# Editing a nanobody against a valyl-tRNA synthetase arm

The starting design is a 119-residue nanobody modelled against the helices of a bacterial valyl-tRNA synthetase tRNA-binding arm domain-containing protein. All structures and binding effects here are computed predictions, not laboratory measurements.

Target sequence: MPTGSPKQKVEELLGRRDAIKGEIKRAQAEYEKFSAQNLSVEVREAKADIARLQQRLQQIETALAKLKKYW

Starting nanobody: EVQLLESGGGLVQPGGSLRLSCAASGRPISSLDMAWFRQAPGKERELVSEIRRSGRIYYADSVKGRFTISRDNSKNTLYLQMNSLKPEDTAVYYCNADPGGPSPEDKYWGQGTLVTVSS

Predicted complex (target, then binder):
Amino acid sequence: MPTGSPKQKVEELLGRRDAIKGEIKRAQAEYEKFSAQNLSVEVREAKADIARLQQRLQQIETALAKLKKYW
Amino acid sequence: EVQLLESGGGLVQPGGSLRLSCAASGRPISSLDMAWFRQAPGKERELVSEIRRSGRIYYADSVKGRFTISRDNSKNTLYLQMNSLKPEDTAVYYCNADPGGPSPEDKYWGQGTLVTVSS
């Protein structure tokens, strides 16, 4: 079934944005925990994870900006 | 493409337990980061727990010690064992699969299963 209205797309993107924000909080918590434990490999992984998630968030916010008149 | 079907929600009393299942198809869950999210009415969707393909597990502080995430790769199914349930755990619970690409379109969601904790 094809995706419907631009308003439906906005609602989907807002849900994804909320989920990505939750993942960023998780990754930041892991970064802090691993840093406190001096686990350098895990710290590097958490930093990469944060960067990847921030890139995804930016893509979502860019898509939402293109649909601003509908939300 | 990944399809996700949640089950196991229902009405329970405070202190009770439920086990949620998420049957995946299309790709092995061993190649995906799998998660449970929940959304209460009027609230933002929040991450509850995640098991990454590496086996690393995360729990939100609000559920630590009460919830256990697990997976069975041979059945391609993700689980959430929820013990000591509280009224604040009431929400629609969603299964999520993330293949790890840079695009926000690369995440897959189930339809959700309702958990109500009420006396």

Numbering runs sequentially along each chain, not by an antibody scheme, and residues belong to the nanobody unless marked as the target's.

Framework residues F37, L47 and W109 lie along the target's helix from A19 to R26. In CDR2, E50 pairs with target R26, R52 with target E30 and D49, and R56 with target E45. In CDR3, D98 and the backbone of G101 hold target R56.

## G100E/K107E

G100 has no steady contact, and K107 sits near the similarly positive target R56. What happens if both become glutamate?

The result is a predicted gain, and this variant becomes the parent sequence. E100 rests against target R52, while E107 forms a salt bridge with target R56. Turning repulsion into attraction probably helps, though neither edit can be credited alone.

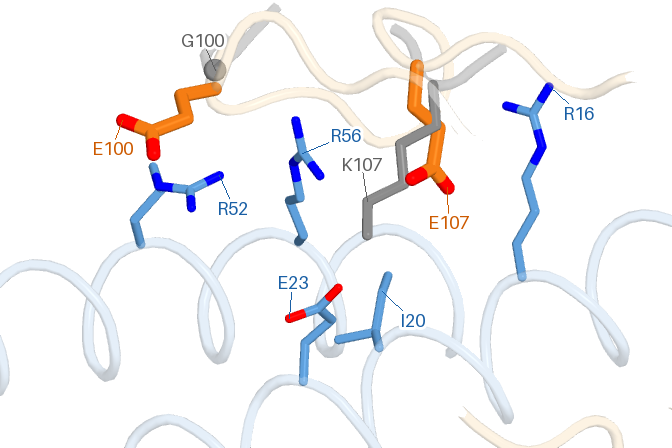
G100E/K107E near target R16, R52 and R56, with old side chains gray, new ones orange and target residues blue. Each close-up shows one of several predicted models, with close polar atoms joined by dashes; the discussion ignores those that don't recur across predictions.

## D98N/E107D

D98 pairs with target R52 and R56, and E107 with target R56. How does neutralizing the first and shortening the second affect the design?

A large predicted loss follows, with no reliable pose. Asparagine cannot form a salt bridge and aspartate has less reach, so either edit could be responsible.

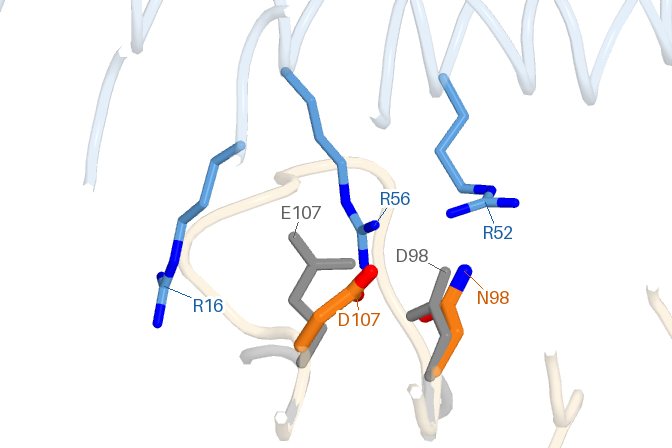
D98N/E107D laid onto the parent's pose, beside target R16, R52 and R56.

## G101K

G101 hydrogen-bonds to target R56 through its backbone. What does adding a lysine side chain do?

It brings a large predicted loss and leaves the placement uncertain. The loop may need glycine's small size or unusual backbone angles.

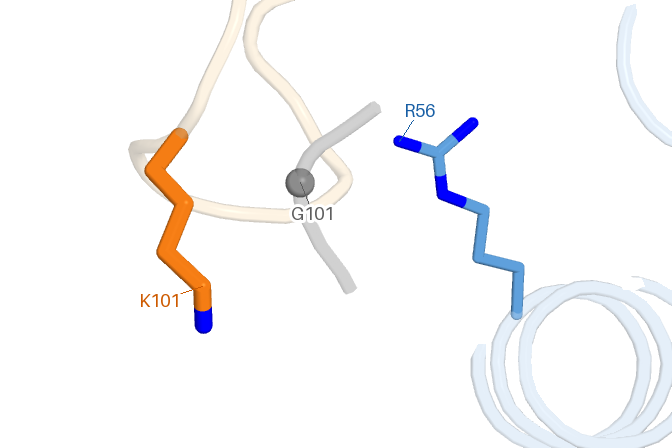
G101K beside target R56.

## P102Y/E105D

P102 grazes target Q55, R56 and Q59, and E105 grazes target K9 and R16. How do tyrosine and aspartate fare in their places?

The predicted loss is large, and no convincing complex emerges. Such light contacts explain little, though proline may help shape the loop.

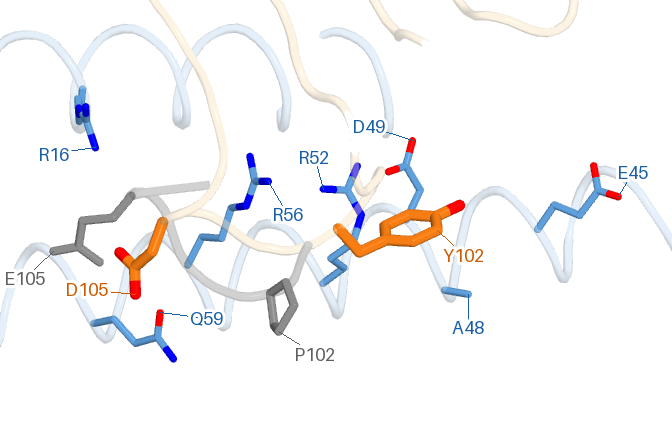
P102Y/E105D overlaid on the parent's pose, near target R16, R52, R56 and Q59.

## R52K/E100R

R52 bridges target E30 and D49, while E100 leans on target R52. What if they become lysine and arginine?

This gives a predicted loss. K52 keeps the bridge to target D49 but not to target E30. R100 also pairs with target D49, yet brings positive charge close to target R52. In the loop, P102 gains a backbone bond to target Q59 and P104 loses its bond to target R16. Either edit could carry the cost.

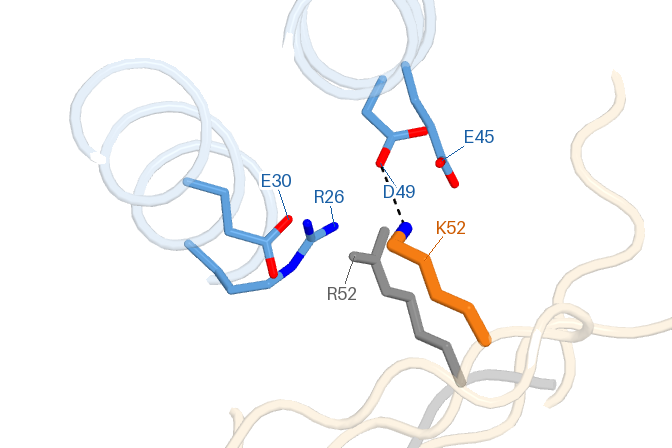
R52K among target R26, E30, E45 and D49.

## D98L/E105R

D98 pairs with target R52 and R56, whereas E105 only brushes target K9 and R16. What comes of leucine and arginine here?

The variant shows a large predicted loss and has no settled pose. Removing acids and adding a base probably suits this positive surface poorly.

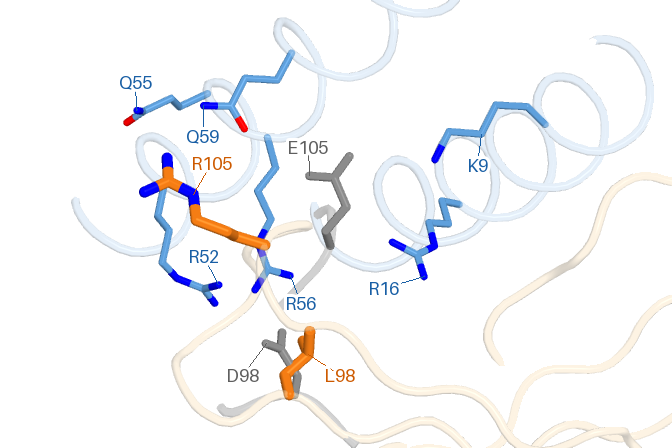
D98L/E105R laid onto the parent's pose, near target K9, R16, R52 and R56.

## G101D

The backbone of G101 bonds to target R56. How does aspartate, opposite in charge to that arginine, perform?

The outcome is a large predicted loss, without a dependable pose. Since both charges fare badly, size or backbone geometry is the likelier issue.

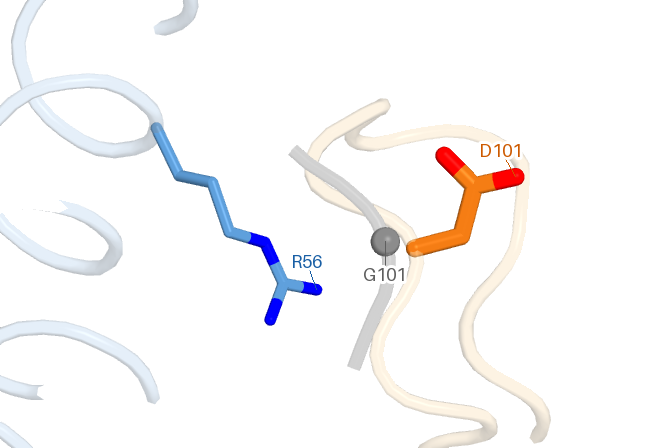
G101D beside target R56.

## G101P

What if rigid proline replaces G101, whose backbone meets target R56?

A large loss is predicted, and the complex is again uncertain. Proline restricts backbone angles and lacks an amide hydrogen, so it probably cannot reproduce glycine's turn.

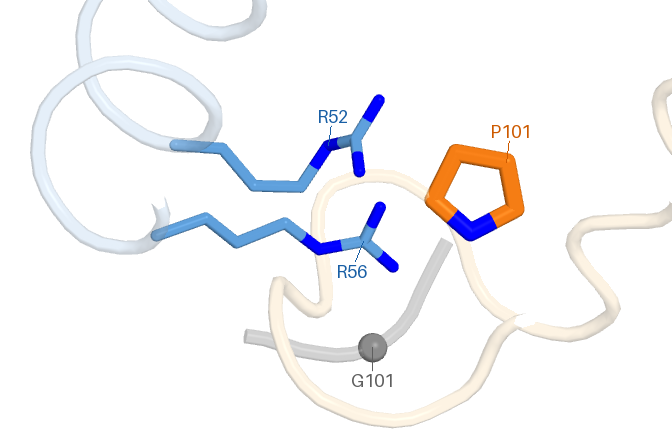
G101P overlaid on the parent's pose, with target R52 and R56.

## P104I

P104 lies against target R56, Q59 and I60, with a backbone bond to target R16. What does isoleucine change?

It yields a predicted gain and joins the parent sequence. I104 packs against target R16, R56 and I60, and its backbone now bonds to target Q59 as well as target R16. The branched side chain may fit well among target I60 and the nonpolar stems of the arginines.

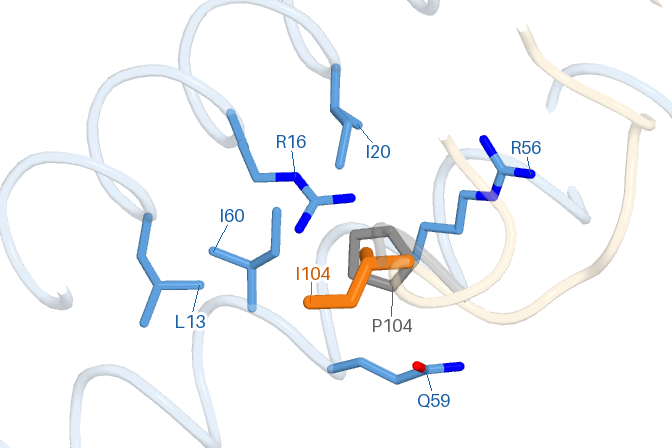
P104I among target R16, R56, Q59 and I60.

## P102Y

P102 now makes a backbone bond to target Q59. How does tyrosine fare there as the only edit?

It causes a large predicted loss, with no trustworthy pose. This edit alone could account for the earlier P102Y/E105D result, perhaps through added bulk or lost rigidity.

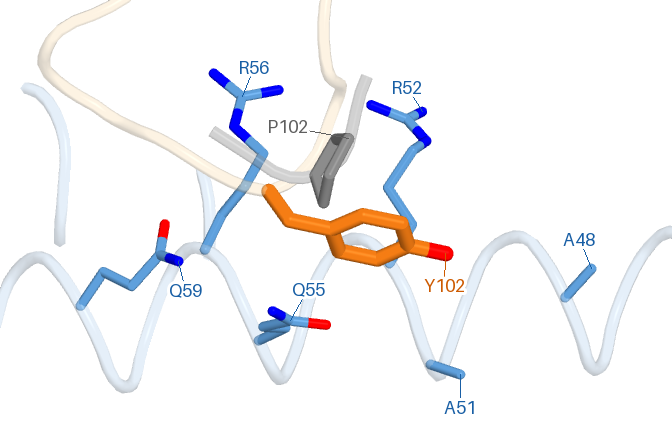
P102Y near target R52, Q55, R56 and Q59.

## E100L/I104P

E100 touches target R52, and I104 touches target R16, R56, Q59 and I60. What follows from leucine at 100 and a return to proline at 104?

Together they give a predicted loss. L100 still contacts target R52, but P104 lacks the backbone bonds to target R16 and Q59. That may be the cost, although leucine could contribute.

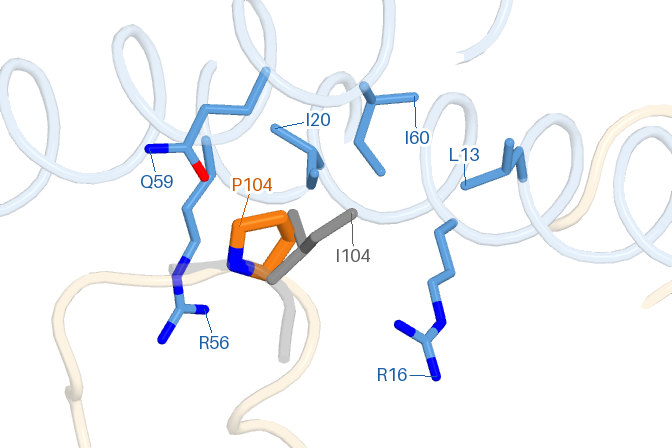
I104P beside target R16, R56, Q59 and I60.

## Y58N/G101L

Y58 rests on target R26, and G101 bonds to target R56. Where do asparagine and leucine take the design?

They lead to a large predicted loss and no clear placement. The earlier glycine replacements make G101L a sufficient suspect, leaving the effect of Y58N unknown.

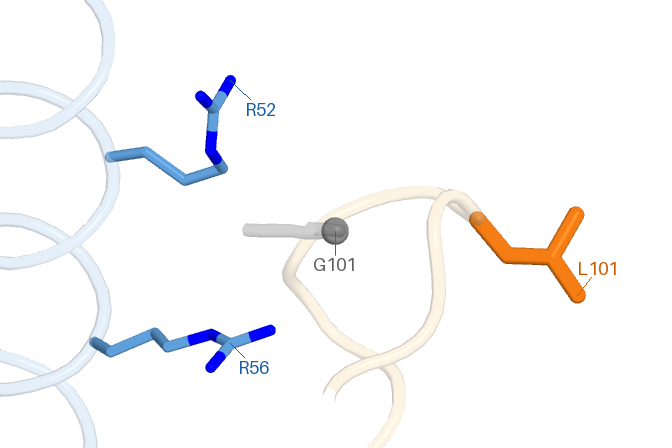
G101L laid onto the parent's pose, with target R52 and R56.

## R52K/I104P

R52 pairs with target E30 and D49, and the I104 backbone bonds to target R16 and Q59. What do lysine and proline do together?

The predicted loss is large. K52 keeps only the bridge to target D49 and sits near the positive target R26 and R52. P104 lacks those backbone bonds, and R45 leaves target G15. Loosening separate parts of the interface may compound the damage.

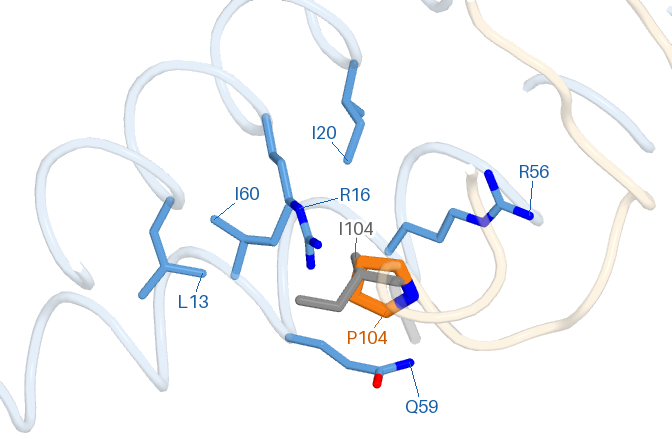
I104P with target R16, R56, Q59 and I60.

## R52K/S103P

R52 bridges target E30 and D49, while the S103 backbone bonds to target R56. What if lysine and proline replace them?

Here too comes a large predicted loss, with the pose unresolved. Proline may distort the loop around target R56, but its effect cannot be separated from that of R52K.

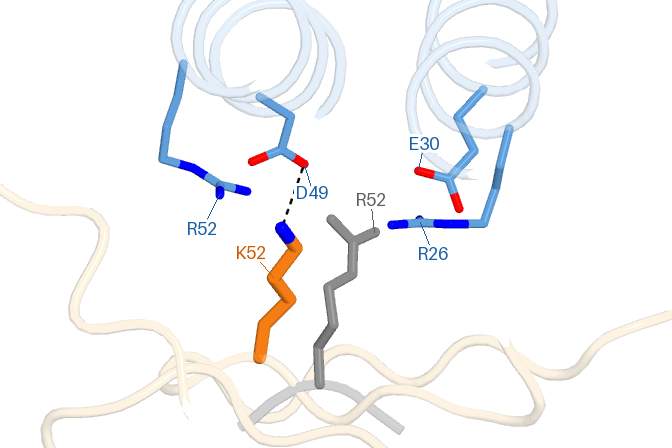
R52K near target R26, E30, D49 and R52.

## D33I

D33, in CDR1, has no lasting target contact. Does isoleucine make a difference?

It does, as a predicted loss. I33 only skims target R52. Although D106 gains a backbone bond to target R56, R45 loses its bond to target D18 and R52 its bridge to target E30. The aspartate may help position its neighbors.

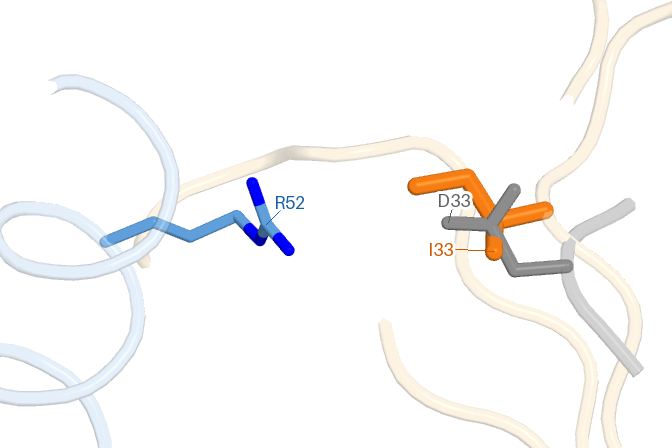
D33I beside target R52.

## P99S/E100G

P99 makes no steady contact, and E100 rests on target R52. How does the loop respond to serine and glycine?

This variant earns a predicted gain and becomes the parent sequence. S99 has no stable contact, and G100 only brushes target R52 and R56. Nearby, P102 now packs against target Q55, while the nanobody's R56 takes over from its R52 in pairing with target E30. Added flexibility may let the interface settle, though neither edit is isolated.

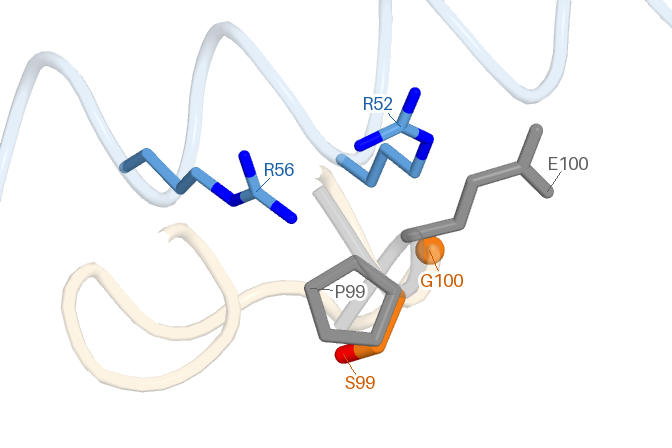
P99S/E100G near target R52 and R56.

## Y58E

Y58 lies against target R26. What happens when glutamate faces that arginine instead?

A large predicted loss results. E58 forms no bridge to target R26 and instead sits near the negative target E30, while R56 loses contact with target F34. Lost aromatic packing and charge repulsion are both plausible causes.

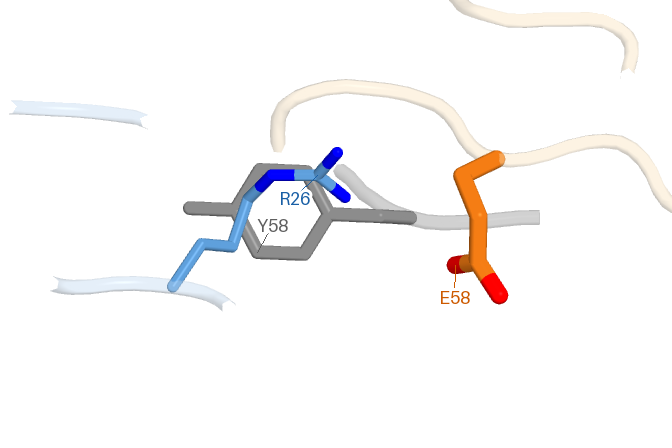
Y58E beside target R26.

## I104P

I104 now packs against target R56, Q59 and I60, with backbone bonds to target R16 and Q59. What does proline alone do in this parent sequence?

Predicted binding is essentially unchanged, and isoleucine stays. P104 keeps the packing and the bond to target R16, and E107 gains packing against target R56. Isoleucine's earlier advantage seems to depend on the surrounding loop.

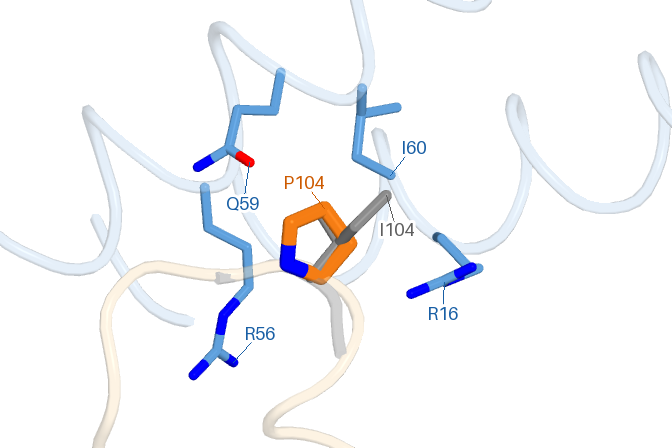
I104P among target R16, R56, Q59 and I60.

## D98W/E107Y

D98 pairs with target R52 and R56, and E107 with target R16 and R56. How do aromatic rings compare with these acids?

They bring a large predicted loss. W98 lies on target R56 and Y107 on target A19 and I20, while the framework contacts shift. The new packing apparently cannot replace the salt bridges.

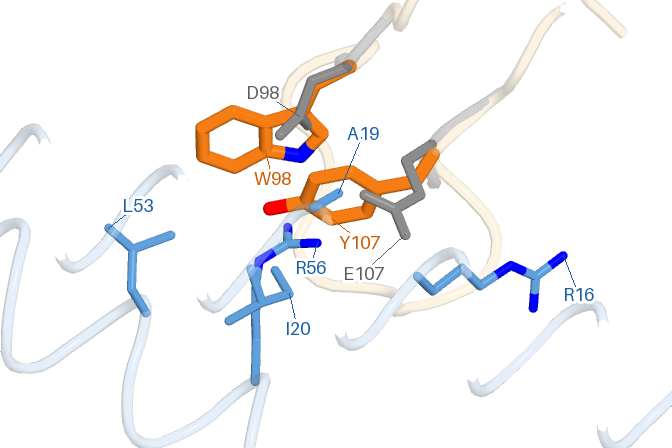
D98W/E107Y near target R16, A19, I20 and R56, with the parent laid onto the new pose.

## The final design and what the target favors

The best design carries P99S/P104I/K107E, with position 100 back at glycine. It shows a large predicted gain over the start and a confidently modelled interface.

Final nanobody: EVQLLESGGGLVQPGGSLRLSCAASGRPISSLDMAWFRQAPGKERELVSEIRRSGRIYYADSVKGRFTISRDNSKNTLYLQMNSLKPEDTAVYYCNADSGGPSIEDEYWGQGTLVTVSS

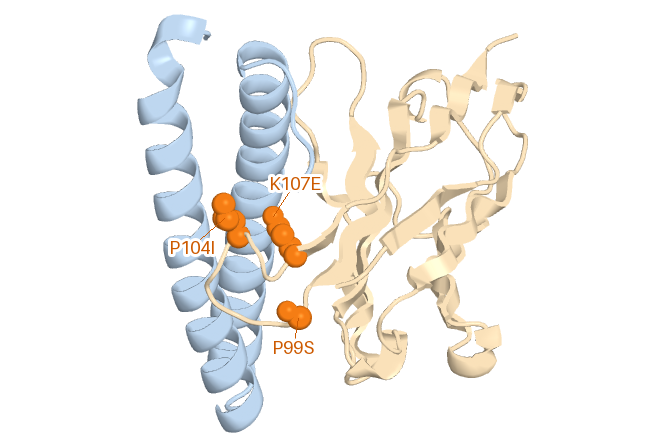
The final complex, with the target pale blue, the nanobody pale orange and the side chains of P99S/P104I/K107E as orange spheres.

The predictions favor acids at 98 and 107, facing target R16, R52 and R56. Between them, G101, P102 and S103 supply backbone bonds, while 104 suits nonpolar isoleucine or, alongside S99 and G100, proline.

Elsewhere, they favor aromatic Y58 against target R26, aspartate at 33, and probably arginine at 52 near target E45 and D49. F37, L47, E50, R56 and W109 also carry the modelled interface, though no variant tests them.

The edits to avoid, by these predictions, are those that replace G101, put tyrosine at 102, strip the acids from 98 and 107, or place an acid at 58 beside target E30.